User: What chemical problem does this site on the CopY family transcriptional regulator from unclassified Streptomyces pose?

Expert: It mixes positively charged arginines with aromatic rings, threonines and a methionine, so a binder has to cover nonpolar surface while accommodating charges and hydroxyl groups. All structures and binding effects described here are computed predictions, not laboratory measurements.

User: Here is the target: MADRTTGGAGHSRRRGRGALEAEMLGALRQASTPATVGWVQERLGGDLAYTTVMTILTRLHAKGAVVRERVGQSFQWTLISRGAP

And the starting minibinder, 93 residues long: NNFFPASGLILTEDEKQFLKQALEELQNIDDYEEDEKHEITLDSLEVTTQYLKEHGNELYKKVKKMLEKLEKSKSYDDVYEFMDIIREILKQQ

Predicted structure:
Amino acid sequence: MADRTTGGAGHSRRRGRGALEAEMLGALRQASTPATVGWVQERLGGDLAYTTVMTILTRLHAKGAVVRERVGQSFQWTLISRGAP
Amino acid sequence: NNFFPASGLILTEDEKQFLKQALEELQNIDDYEEDEKHEITLDSLEVTTQYLKEHGNELYKKVKKMLEKLEKSKSYDDVYEFMDIIREILKQQ
Repeated sequence: MADRTTGGAGHSRRRGRGALEAEMLGALRQASTPATVGWVQERLGGDLAYTTVMTILTRLHAKGAVVRERVGQSFQWTLISRGAP
Repeated sequence: NNFFPASGLILTEDEKQFLKQALEELQNIDDYEEDEKHEITLDSLEVTTQYLKEHGNELYKKVKKMLEKLEKSKSYDDVYEFMDIIREILKQQ
């Protein structure tokens, strides 16, 4: 009885929250200025719902991974970069 | 003048846009799979609770109870009331 695991079939691109969160952090790391929600949407492919982007940013803010700044009538978001022990 | 006005909620454009689009998703909820329906509703309740709480608006207590009920029982009984809350908030902007 030999059981060999073959490579998985192509997995669909899904809105997995962990994968999206990691992609968002990567995009914010590359941003040279504070980012708007629109910038984040466009950077991540442009097909993400606004509610998805805002939900993840709100959760990252609650975790202390990003800061949120009010600029006029909008928020801009910046990655917190800390050398924590 | 340390009154706590229930109708004094002033949202940023980003917060308003979140609520508008969350409302649209909830209005079209039958277009989603059951797992997506649960996730959309839960996320909408969670973020709305956070926005109201950050603004010091006491409606967050009601929305939080709706969130807790959904988490415990997976009951969608409150969804239309939640949508009406969103509509009311947006009207006051």

How do they meet?

Expert: The binder's first helix and the preceding loop lie against target Y50, T51, M54, R70 and Q73 through F75. Its second helix faces target R17, T55, R59 and R68.

User: What happens with binder edits E to I at position 25 and E to V at position 39?

Expert: The predicted loss is large, and the mutant has no reliable placement. Binder E25 hydrogen-bonds to target T51, and E39 forms a salt bridge with target R17. Hydrocarbon side chains can do neither, which may explain it.

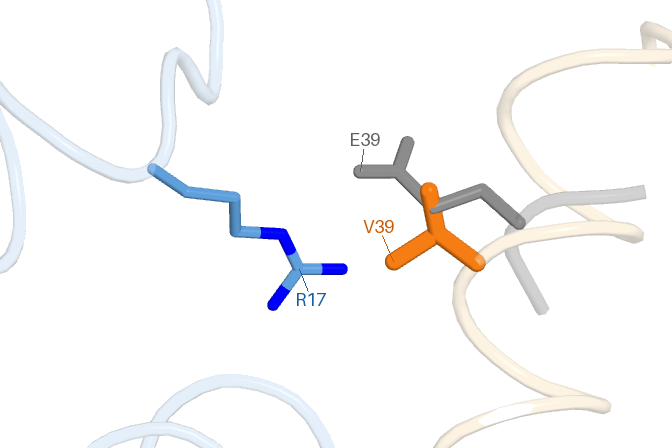
E to V at position 39 near target R17, overlaid on the earlier pose, with the old side chain gray, the new orange and target residues blue. These views use one predicted model apiece and draw its polar contacts as dashes; the text counts only contacts that most of the models share.

User: And E to D at position 13 with F to L at position 18?

Expert: These are predicted to impair binding severely, leaving the pose uncertain. Binder E13 meets target Q73 through a backbone hydrogen bond, which aspartate could retain. F18 rests on target T51 and M54, so losing its ring is a plausible cause, though not an isolated one.

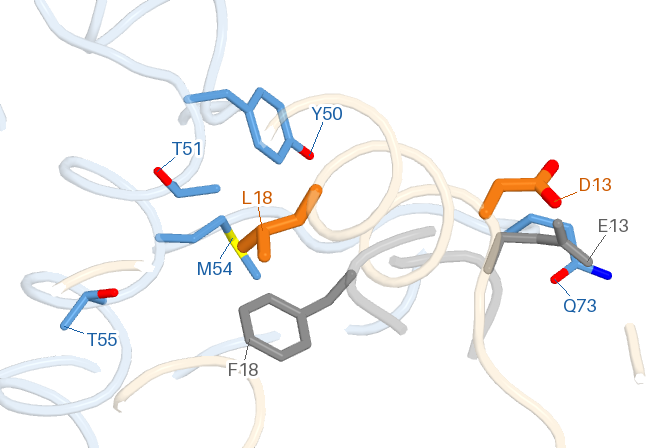
The edits at positions 13 and 18, with target T51, M54 and Q73.

User: What about N to S at position 1, Q to E at position 27 and Y to I at position 51?

Expert: The modelled interface improves greatly, making this the best design so far. Binder Y51 only grazes target M54 and T58, and none of the new residues touches the target consistently. Binder D14 gains packing against target F75, but the contacts hardly explain so large a gain.

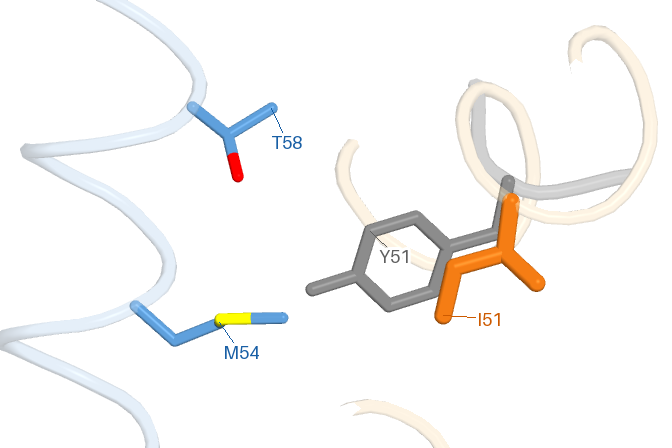
Y to I at position 51, with target M54 and T58.

User: Building on that, E to V at position 25 and E to A at position 46?

Expert: The pair is predicted to be very harmful, and no dependable pose emerges. Valine cannot replace binder E25's hydrogen bond to target T51, nor alanine E46's salt bridge with target R59. Either could matter.

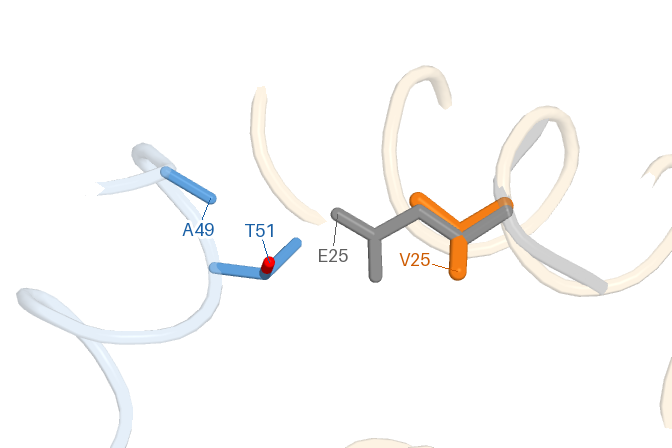
E to V at position 25, overlaid on the earlier pose near target A49 and T51.

User: Suppose we take E to Q at position 39 and D to T at position 43?

Expert: That brings a large predicted loss, with the binder's placement unresolved. Both original acids pair with target R17, and D43 also reaches target R59. The replacements are polar but neutral, suggesting that these arginines need opposite charge.

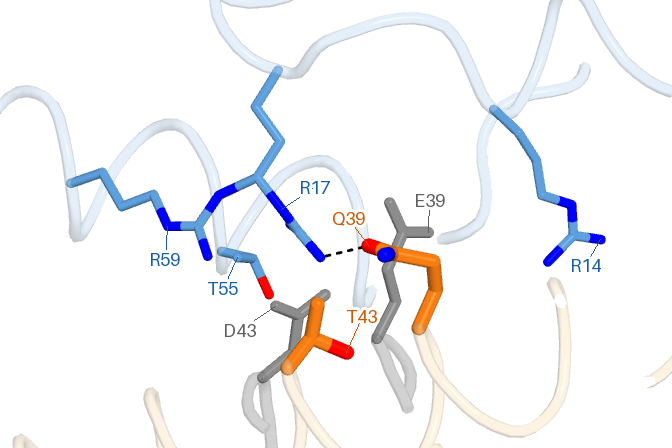
The edits at positions 39 and 43, with target R17, T55 and R59.

User: How about Q to E at position 17 and F to Y at position 18?

Expert: The modelled interface deteriorates. Binder residue 17 still lies against target Y50, and the new tyrosine keeps target T51 and M54 while adding Y50. Elsewhere, binder E46 gains packing on target R59 and D14 loses it on target F75. The added charge or hydroxyl may be costly to bury.

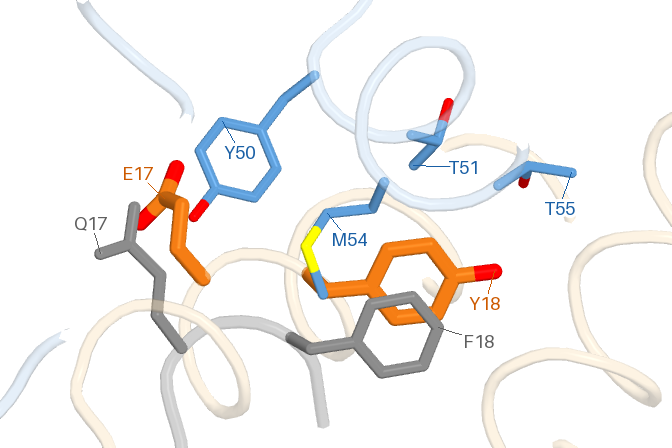
The edits at positions 17 and 18, with target Y50, T51 and M54.

User: What do Q to G at position 21 and H to N at position 55 do?

Expert: They are predicted to be helpful, and this becomes the best design so far. Binder Q21 brushes target Y50 and T51, glycine brushes only T51, and position 55 has no stable contact either way. Binder E46 gains packing on target R59, while D14 loses a backbone hydrogen bond to target Y50. These shifts offer no clear explanation.

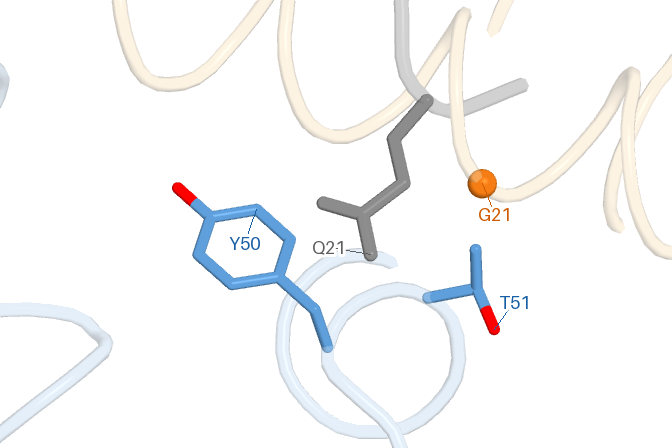
Q to G at position 21, with target Y50 and T51.

User: From there, L to F at position 11, E to L at position 15 and E to R at position 36?

Expert: Predicted binding is badly impaired. Binder position 15 loses its packing on target F75. In exchange, F11 just skims target R70, and R36 skims target A49 and T52. Removing two acids and adding a positive charge probably also suits an arginine-rich surface poorly.

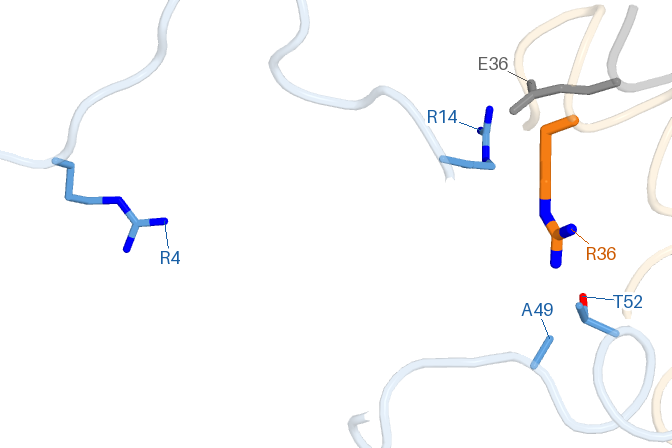
E to R at position 36, with target R4, R14, A49 and T52.

User: And T to I at position 12 with E to Q at position 25?

Expert: The pair is predicted to be harmless but no better, so it is not kept. Binder I12 adds target S74 to threonine's contacts with R70, Q73 and F75, and binder E13 and D14 gain backbone hydrogen bonds to target Q73. Q25 still hydrogen-bonds to target T51, suggesting that this position needs polarity more than charge.

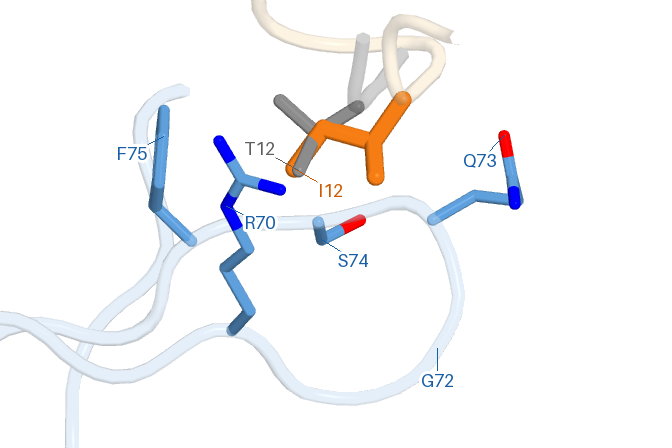
T to I at position 12, with target R70, Q73, S74 and F75.

User: What about D to W at position 14, E to A at position 36 and E to D at position 46?

Expert: The predicted loss is severe, with no trustworthy pose. Binder D14 hydrogen-bonds to target Y50 and the backbone of F75, a polar niche that bulky tryptophan probably fits badly. E36 has no regular contact, while E46 pairs with target R59.

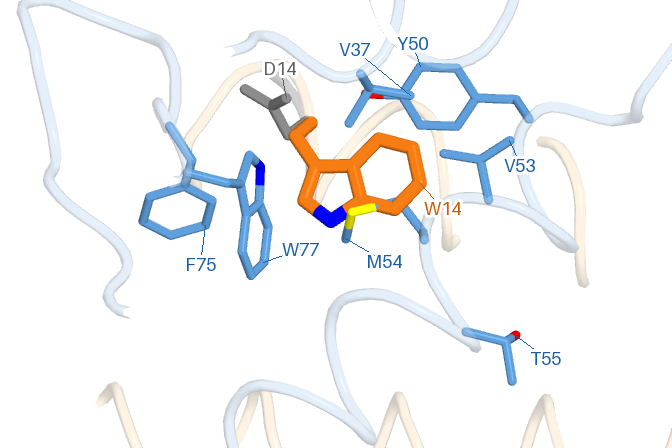
D to W at position 14, overlaid on the earlier pose near target Y50, M54 and F75.

User: And E to D at position 46 with V to L at position 47?

Expert: The modelled interface is essentially unchanged, and neither edit is carried forward. Binder D46 keeps the salt bridge to target R59 with less packing, which points suspicion for the previous loss toward tryptophan. L47 adds target M54 to valine's T55 and T58 contacts, while binder Q50 loses touch with T58.

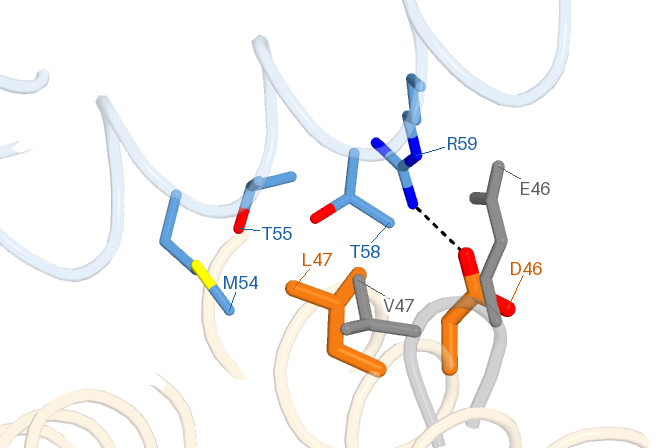
The edits at positions 46 and 47, with target M54, T55, T58 and R59.

User: How do D to E at position 14 and E to M at position 33 fare?

Expert: They are predicted to be harmful. Binder E14 keeps the hydrogen bond to target F75's backbone but trades the one to Y50 for one to V37's backbone, perhaps because it reaches too far. M33 grazes target T6, where E33 has no lasting contact. A new salt bridge between binder E25 and target R13 does not compensate.

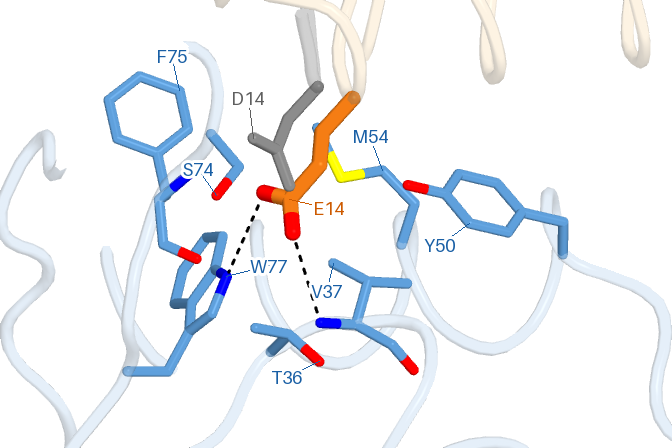
D to E at position 14, with target V37, Y50, S74 and F75.

User: What about D to L at position 14 and Q to V at position 17?

Expert: The modelled interface deteriorates sharply, and the pose becomes uncertain. Leucine resembles aspartate in shape but cannot accept its hydrogen bonds from target Y50 and F75. Shortening binder Q17, which leans on target Y50, may contribute.

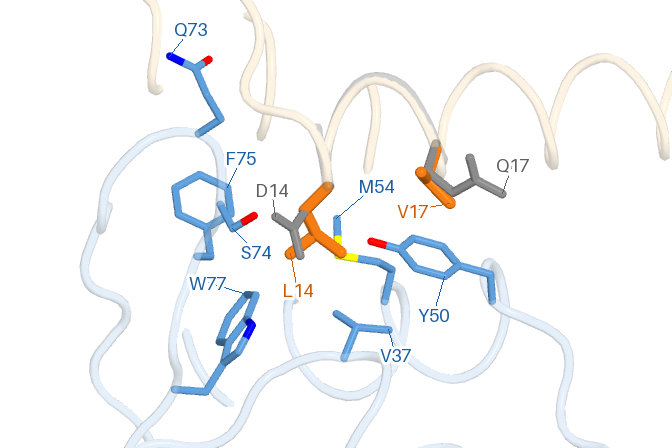
The edits at positions 14 and 17, overlaid on the earlier pose near target Y50 and F75.

User: And T to I at position 12 with D to E at position 43?

Expert: This mutant is predicted to improve binding and becomes the best design so far. Binder I12 again adds target S74, backbone hydrogen bonds to target Q73 again appear, and D14 regains its backbone bond to target Y50. E43 keeps aspartate's salt bridges to target R17 and R59 and its packing on T55. Since isoleucine brings no gain alongside Q25, the longer acid may help, but neither edit is tested alone.

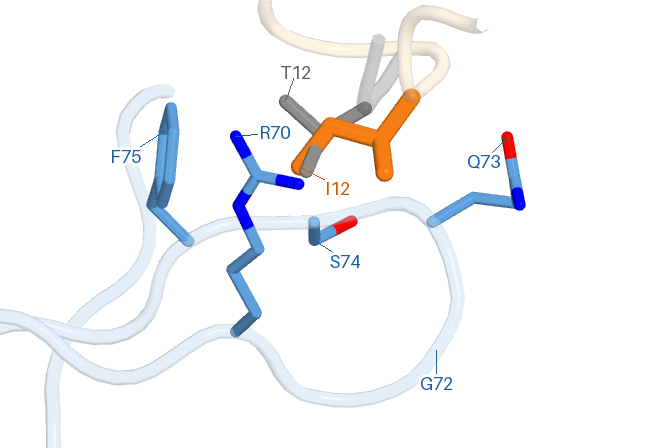
T to I at position 12, with target R70, Q73, S74 and F75.

User: On that design, E to W at position 13, E to Q at position 39 and E to F at position 43?

Expert: A large predicted loss follows, without a credible pose. Binder E39 pairs with target R13 and R17, and E43 with target R17 and R59, so neutralizing both again is a likely cause. Tryptophan might also disturb binder position 13's backbone bonds to target Q73.

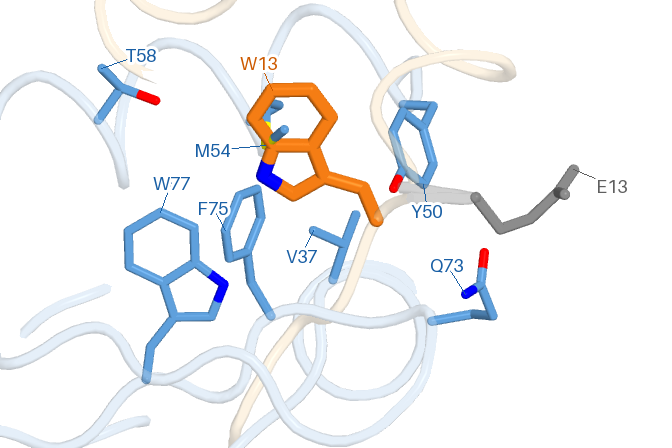
E to W at position 13, overlaid on the earlier pose near target Q73 and F75.

User: What about F to L at position 18 and E to L at position 36?

Expert: These are predicted to impair binding greatly, and the pose shifts. Binder L18 keeps target M54 but loses T51, while position 36 moves from target R13 to R14. Binder D14 gains packing on M54, but its backbone bond to target Y50 disappears, as do Q17's packing there and E25's hydrogen bond to T51. The phenyl ring may help seat this helix.

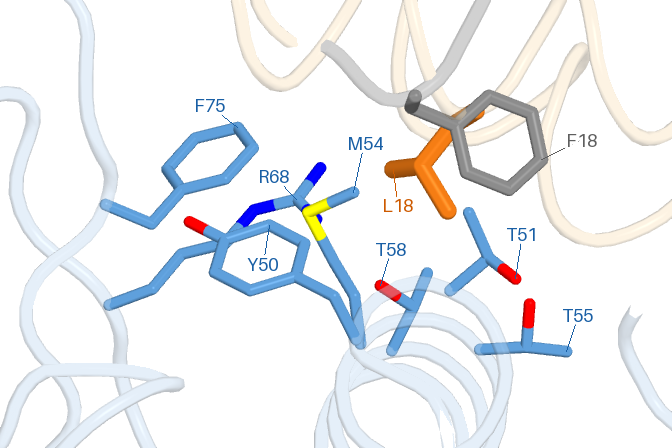
F to L at position 18, with target Y50, T51 and M54.

User: Which design is best overall?

Expert: The one with S1, I12, G21, E27, E43, I51 and N55. Its interface is confidently modelled, with a large predicted gain over the start: SNFFPASGLILIEDEKQFLKGALEELENIDDYEEDEKHEITLESLEVTTQILKENGNELYKKVKKMLEKLEKSKSYDDVYEFMDIIREILKQQ

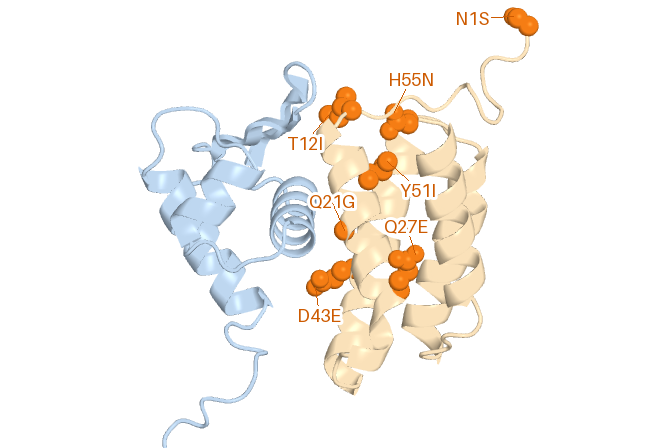
The final complex, with the target pale blue, the binder pale orange and side chains differing from the start as orange spheres.

User: So what does this target want from a binder?

Expert: The predictions favor acids at binder positions 39, 43 and 46, facing target R13, R17 and R59, with either length tolerated at 46. On the first helix, they favor a short aspartate at 14 for target Y50 and F75, glutamate at 15 beside target R70 and F75, phenylalanine at 18 over target T51 and M54, and a hydrogen-bonding side chain at 25 for T51. Branched hydrocarbons fit at 12 and 47.

They argue against neutralizing those acids, lengthening position 14 or making it nonpolar, and putting leucine at 18 or hydrocarbons at 25. Because every mutant combines edits, these preferences remain inferences.